# Side-chain swaps in a minibinder against an Actinomycetota protein

The target was the mycothiol-dependent maleylpyruvate isomerase metal-binding domain-containing protein from Actinomycetota.

Target sequence: MELKELLVVAEEAGRSLIDSAEKDLDANVPKCPEWNNSELLNHLKMVWWFSAAQISAGDQNERAVPSDEMKDSPLDQLEHLLDAFQINDFSSPCWSWTSNKTVGFWVRRMAHENTVHNWDAEGALGTHSPISTLLALDGIEEKLGLLKSDADFPNTSIHLHCTDCGGEWILSTSSGELEIKREHGKADAAVKGKAEDILLYLWGRGQENLECFGDEETINNWSSIGP

Starting binder: MDEFLRFMVLAAFRALLNNARAEIKRKGGLTPKEARKLRSKFRRQLIEFVNRNYDILIEYMDEIKEYMKEAMRAADELIAAALGKRKPN

The predicted pose of the binder on its target:
């Protein structure tokens, strides 16, 4: 997806997330069991506050510590982040933990952060709005791009197969390094389903809506991998 | 580590431990199978929390791993105390 489209997603998902969570602030978030919706919103405020600080500092070499107070309301903090996006070019330099040290990195990161956490907030209310196939595919590619090749990954392989788009990947570890191949092939396990459900799986929201094949431990171990 | 990040991590780990404690109370103890399942679930919840917050935690992963080890020790103590106390029926 284009960064302009992802900026619209970040705003719309962020507003929907706030609206959903505020319907029942005390509801436990099933896929983030440490939180109710109030605590989920406090987490999002902190992430938006931190992201805005990186953009405002504009220092690609050094992680910024926010110098201002967090806004009192989640909506004010979201609007503060969105303002930072709008007054900068997507190519403007800022810190990130990846090789992509631009404002555009944070636009894409916040589009998916807000989308998945909106799904979480809706889950606390007992429902889920669909994540579009195109958005979910972009989110899968983002997640895979966040993974460092030399991190501690399972010693097994998994095949990810989207049924609603052309998305197909094999994740494996070779000589202690992550390999990602965009192809069909044999792996120790496989998960198959909508791009939405594969995105949620990679972010640790489970595999209950996926068709799973092969080694169950492998499927569990790849479900919530971090960089 | 920034104090606000330390507070967030430790509060989340405490909430997850309290959820495990509440589950044990509802069951009235644990069978060995339930103990293994609860321990695995708790460990996964710790990992999932850290991975959801990687944007802000990445530079502190060594400290985070130590907090995870402490949380696992606390969970193991809870589980050990609950083993074999399951009421029949």
């Amino acid at each position: 997806m284009e960064l302009k489209e992802l900026l619209v997603v970040a705003e719309e998902a962020g507003r929907s997330l706030i609206d959903s969570a505020e319907k029942d602030l005390d509801a436990n978030v099933p896929k983030c069991p440490e939180w109710n919706n109030s605590e989920l919103l406090n987490h999002l405020k902190m992430v938006w506050w931190f992201s805005a600080a990186q953009i405002s500092a504009g220092d690609q070499n050094e992680r910024a510590v926010p110098s201002d107070e967090m806004k009192d309301s989640p909506l004010d903090q979201l609007e503060h982040l969105l303002d930072a996006f709008q007054i900068n070019d997507f190519s403007s330099p800022c810190w990130s933990w990846t090789s992509n040290k631009t404002v555009g990195f944070w636009v894409r990161r916040m589009a998916h952060e807000n989308t998945v956490h909106n799904w979480d907030a809706e889950g606390a209310l007992g429902t889920h709005s669909p994540i579009s196939t195109l958005l979910a595919l972009d989110g899968i590619e983002e997640k895979l791009g966040l993974l460092k090749s030399d991190a501690d990954f399972p010693n097994t392989s998994i095949h990810l197969h989207c049924t609603d788009c052309g998305g197909e990947w094999i994740l494996s570890t070779s000589s202690g390094e992550l390999e990602i191949k965009r192809e069909h092939g044999k792996a120790d396990a496989a998960v198959k389903g909508k791009a939405e459900d594969i995105l949620l799986y990679l972010w640790g929201r489970g595999q209950e809506n996926l068709e799973c094949f092969g080694d169950e431990e492998t499927i569990n171990n790849w479900s919530s991998i971090g960089p | 580590m920034d104090e606000f990040l330390r507070f967030m991590v430790l509060a989340a780990f405490r909430a997850l431990l309290n959820n495990a404690r509440a589950e044990i109370k509802r069951k009235g103890g644990l069978t060995p199978k339930e103990a293994r399942k609860l321990r695995s679930k708790f460990r996964r919840q710790l990992i999932e929390f850290v991975n959801r917050n990687y944007d802000i935690l990445i530079e502190y992963m060594d400290e985070i791993k130590e907090y995870m080890k402490e949380a696992m020790r606390a969970a193991d103590e809870l589980i050990a105390a609950a083993l074999g106390k399951r009421k029949p029926n």

All structures and binding outcomes here were computed, not measured.

## Step 1: F49H

Phe49, on binder helix 2, rested against the target's Glu34 and Trp35. Against the starting binder, the F49H variant won on predicted affinity by a wide margin. Histidine kept both contacts and added a hydrogen bond to Glu34, suggesting that a polar ring suited this acidic neighbor. The variant became the parent sequence.

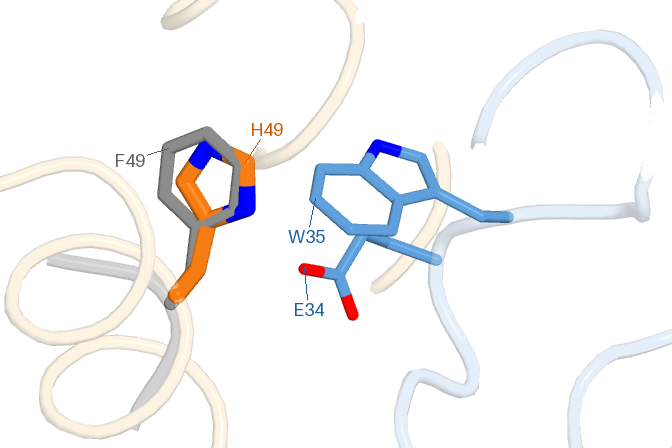
F49H beside target Glu34 and Trp35, with the old side chain gray, the new one orange and target residues blue. In every panel, a dashed line is a polar contact in that particular model; the text counts only contacts that most of the models share.

## Step 2: R52L

Arg52, on helix 2, formed a salt bridge with target Glu34, hydrogen-bonded to the Lys31 backbone and touched Cys32, Trp35 and the like-charged Arg205. With R52L, predicted binding went sharply downward. No reliable pose emerged, perhaps because leucine could replace neither polar interaction. Arginine stayed.

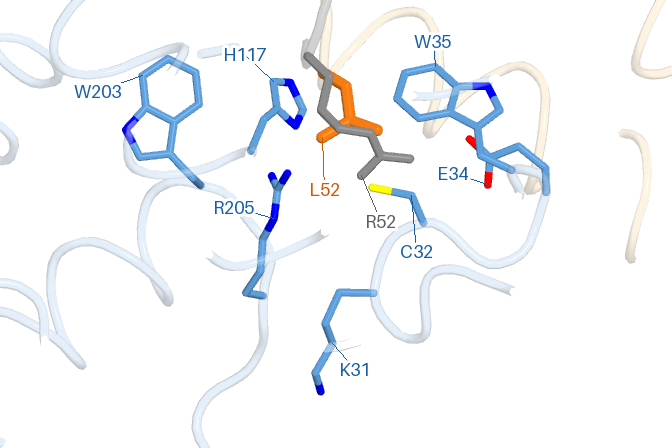
R52L among target Lys31, Cys32, Glu34, Trp35 and Arg205.

## Step 3: L16V and N53F

Leu16, on helix 1, lay against target Pro33 and Glu34, while Asn53, on helix 2, hydrogen-bonded to target His43. The binder bearing L16V and N53F was predicted to stick far worse than the parent sequence. It could not be placed with confidence and was dropped. Losing the His43 bond may have hurt, but neither swap was tested alone.

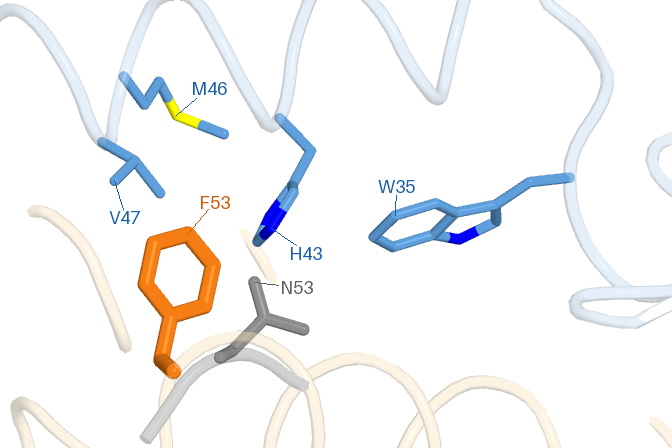
N53F near target Trp35, His43, Met46 and Val47.

## Step 4: E48Q and I56L

On helix 2, Glu48 grazed target Gly204 and Ser224, while Ile56 met Met46 and Phe50 and hydrogen-bonded through its backbone to Arg63. In the model, E48Q with I56L appeared to leave the binder better at binding.

Gln48 settled against Gly204, Leu56 added target Val47 to the existing contacts, and binder Tyr54 gained a hydrogen bond to the target's Pro227 backbone. Better hydrophobic fit, removal of a charge, or both could have helped. The pair entered the parent sequence.

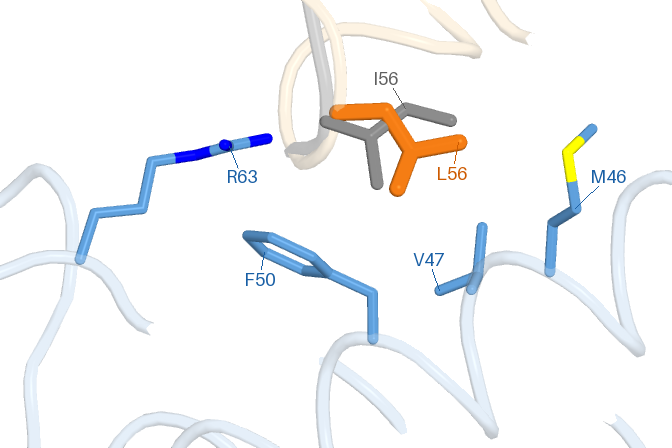
I56L with target Met46, Val47, Phe50 and Arg63.

## Step 5: E59N

Glu59, in a binder loop, leaned on target Arg63. Compared with the parent sequence, E59N produced roughly equivalent predicted binding. Asparagine kept the contact, so a negative charge seemed unnecessary here. The swap was not kept.

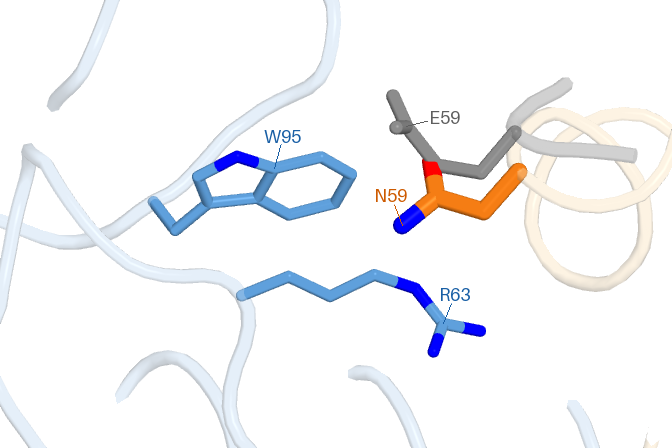
E59N near target Arg63 and Trp95.

## Step 6: S40D

Ser40, on helix 2, had no consistent contact with the target. The S40D variant about tied with the parent sequence on predicted affinity. Aspartate found no steady partner either, which probably explained the tie, although binder Glu59 gained a salt bridge to target Arg63. Serine remained.

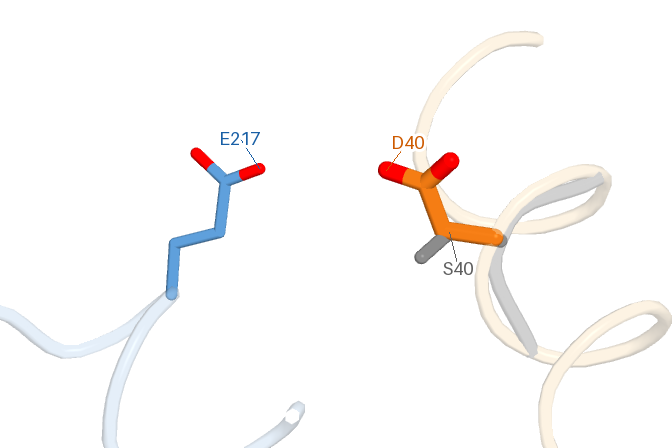
S40D with target Glu217.

## Step 7: H49F

Binder His49 hydrogen-bonded to target Glu34 and sat against both it and Trp35. With the reversal H49F, predicted binding moved downward. Phenylalanine preserved the packing but lost the hydrogen bond, supporting the idea that this bond drove the gain in step 1. Histidine was retained.

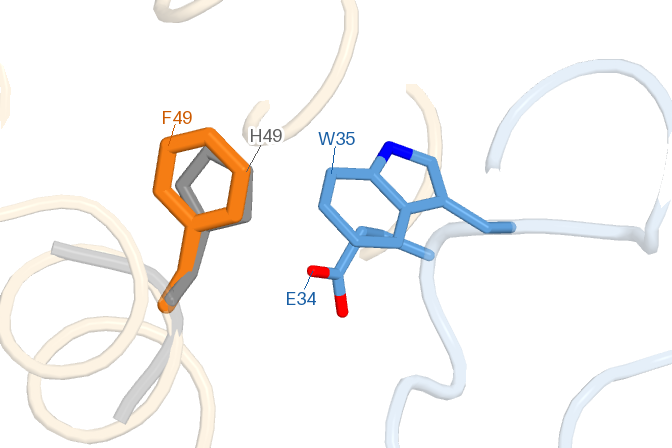
H49F beside target Glu34 and Trp35.

## Step 8: Q48W

Binder Gln48 rested on Gly204 in a target loop. The binder bearing Q48W was predicted to stick much worse than the parent sequence. It had no convincing pose and was discarded. A bulky indole may not have fitted so close to the target backbone.

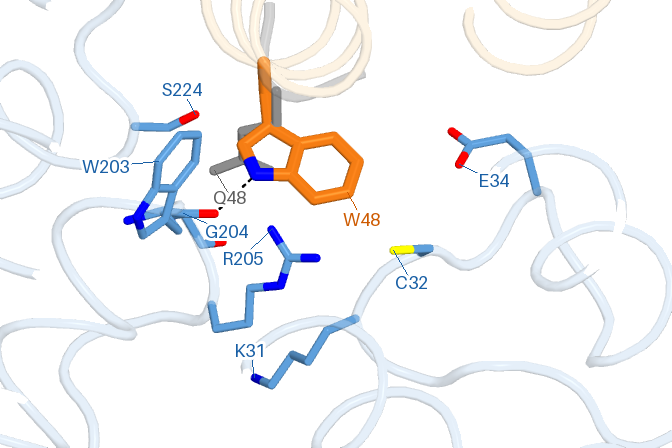
Q48W near target Trp203, Gly204, Arg205 and Ser224.

## Step 9: L5Q and L16R

On helix 1, Leu5 brushed target Met46 and Arg63, and Leu16 contacted Pro33 and Glu34. In the model, L5Q with L16R appeared to leave the binder far worse at binding, and neither was kept. There was no dependable pose to explain why. Both variants that replaced Leu16 fared badly, but each carried another swap, so its role remained unsettled.

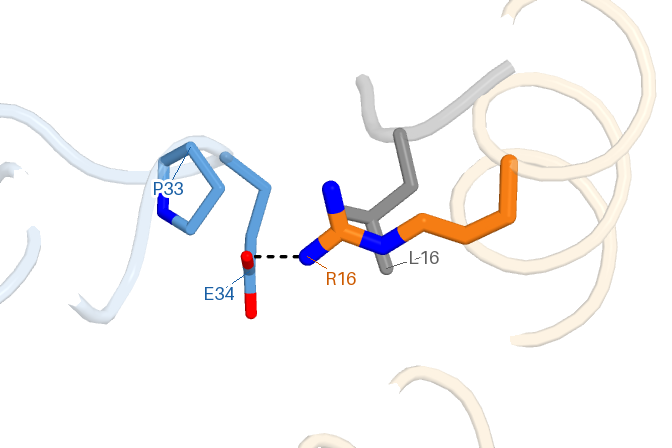
L16R beside target Pro33 and Glu34.

## Step 10: R52H

Binder Arg52 still paired with target Glu34, bonded to the Lys31 backbone and touched Cys32, close to Arg205. Compared with the parent sequence, R52H produced looser predicted binding and was dropped.

Histidine touched Cys32 and hydrogen-bonded to Arg205, but gave up the links to Glu34 and Lys31. Binder Gln48 picked up the Lys31 bond and Glu59 bridged to target Arg63, while binder Tyr54 and Tyr60 lost hydrogen bonds to Pro227 and Arg63, respectively. Together with R52L, this suggested that the position needed a long, positive side chain to reach Glu34.

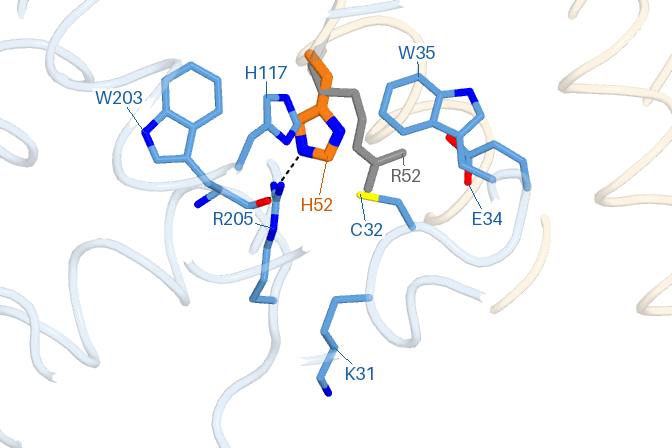
R52H among target Lys31, Cys32, Glu34 and Arg205.

## Step 11: I47L

Ile47, on helix 2, lay against target Ser224. The I47L variant roughly tied with the parent sequence on computed affinity. Leucine only skimmed Ser224, the same Tyr54 and Tyr60 bonds disappeared, and the Glu59 salt bridge formed. These shifts were presumably minor or offsetting. Isoleucine stayed.

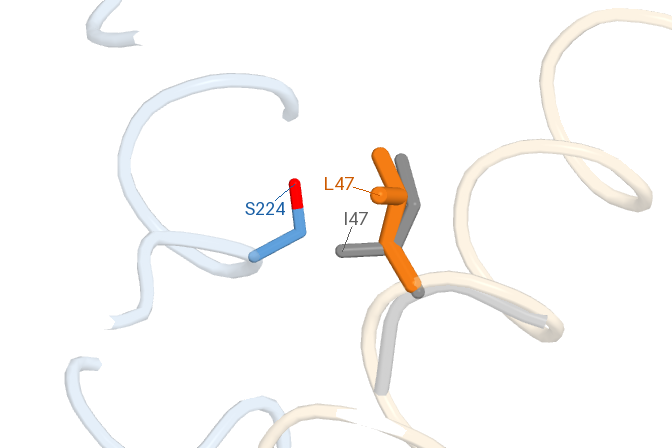
I47L next to target Ser224.

## Step 12: A12R and L56W

Ala12, on helix 1, touched target Glu34, while binder Leu56 nestled against Met46, Val47 and Phe50, its backbone bonded to Arg63. The binder bearing A12R and L56W was predicted to stick far worse than the parent sequence. No trustworthy pose was found, and the pair was dropped. Either larger side chain could have crowded the interface.

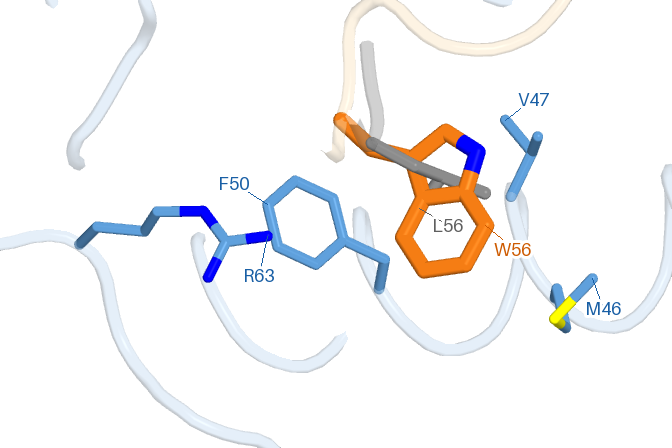
L56W laid onto the earlier design's pose, with target Met46, Val47, Phe50 and Arg63.

## Step 13: A12D

This swap replaced only binder Ala12, beside target Glu34. In the model, A12D appeared to leave the binder no better or worse at binding. Aspartate touched Glu34 and Trp35 and hydrogen-bonded to the latter, a gain perhaps cancelled by putting two acids together. Alanine was retained.

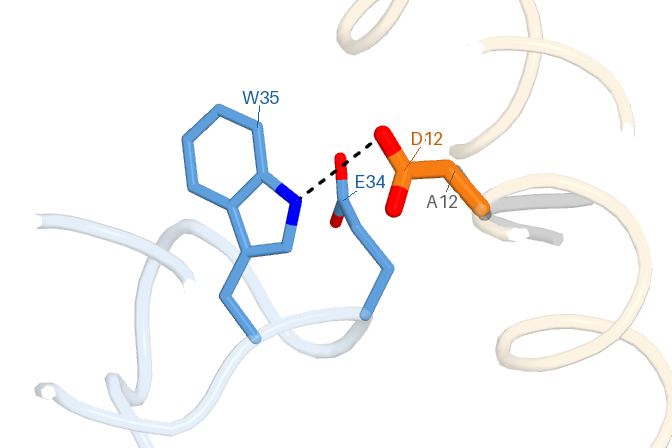
A12D beside target Glu34 and Trp35.

## Step 14: L56W

Binder Leu56, on the target's Met46, Val47 and Phe50 patch, was now changed alone. Compared with the parent sequence, L56W produced much looser predicted binding, so leucine stayed.

Tryptophan kept the patch and reached target Trp97, but the backbone bond to Arg63 vanished. Among other shifts, binder Asn53 traded its His43 hydrogen bond for packing, and binder Tyr54 left Trp97. The large ring probably displaced its neighbors, which could also account for step 12 without implicating A12R.

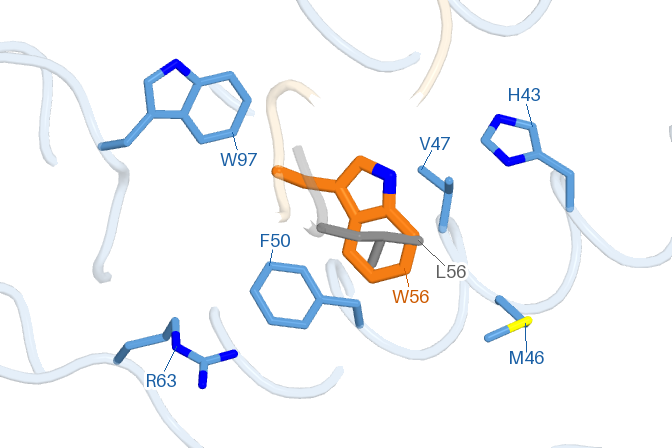
L56W among target His43, Met46, Val47, Phe50, Arg63 and Trp97.

## Step 15: N19L

Asn19, on helix 1, hydrogen-bonded to the backbone of target Pro33. Against the parent sequence, the N19L variant won on predicted affinity and was carried forward. Leucine packed against Pro33, while binder Leu16 lost its contact there. Covering the nonpolar proline ring was plausibly worth more than a hydrogen bond that water could also supply.

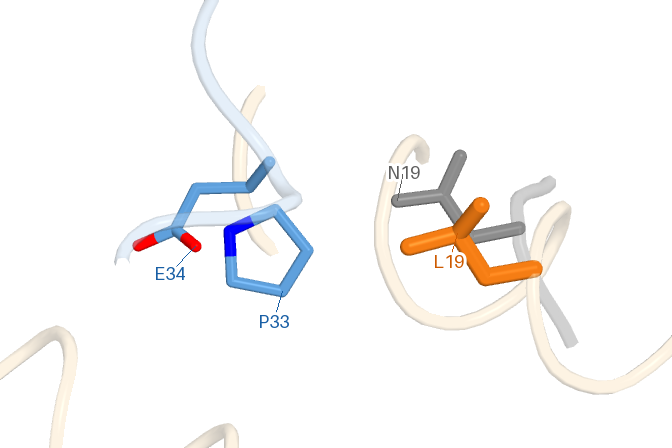
N19L beside target Pro33 and Glu34.

## The resulting design and what the predictions favored

The best design carried N19L, E48Q, F49H and I56L. It had a confidently modelled interface and was predicted to bind far better than the starting binder.

Final sequence: MDEFLRFMVLAAFRALLNLARAEIKRKGGLTPKEARKLRSKFRRQLIQHVNRNYDLLIEYMDEIKEYMKEAMRAADELIAAALGKRKPN

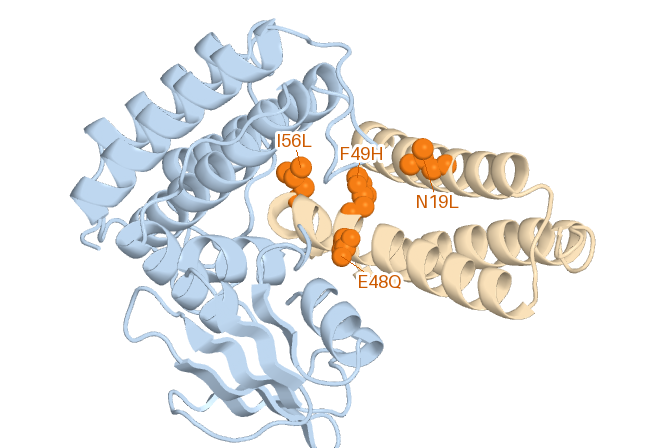
The final complex, with the target pale blue, the binder pale orange and the side chains that differ from the start as orange spheres.

The predictions favored polar partners for target Glu34: a hydrogen-bonding histidine at binder position 49 and a salt-bridging arginine at 52. They favored medium-sized hydrophobic side chains on nonpolar surfaces, with Leu19 on target Pro33 and Leu56 on Met46, Val47 and Phe50, although the gain with Leu56 was never separated from that with Gln48.

Binder Leu16 and Asn53, the partner of target His43, seemed safest left alone, on the evidence of paired swaps only. Binder Asp55 formed a salt bridge with target Arg109 but was never varied. Positions 12, 40, 47 and 59 each tolerated a swap without benefit. The changes to avoid were tryptophan at 48 or 56 and any loss of the polar links from 49 and 52 to Glu34.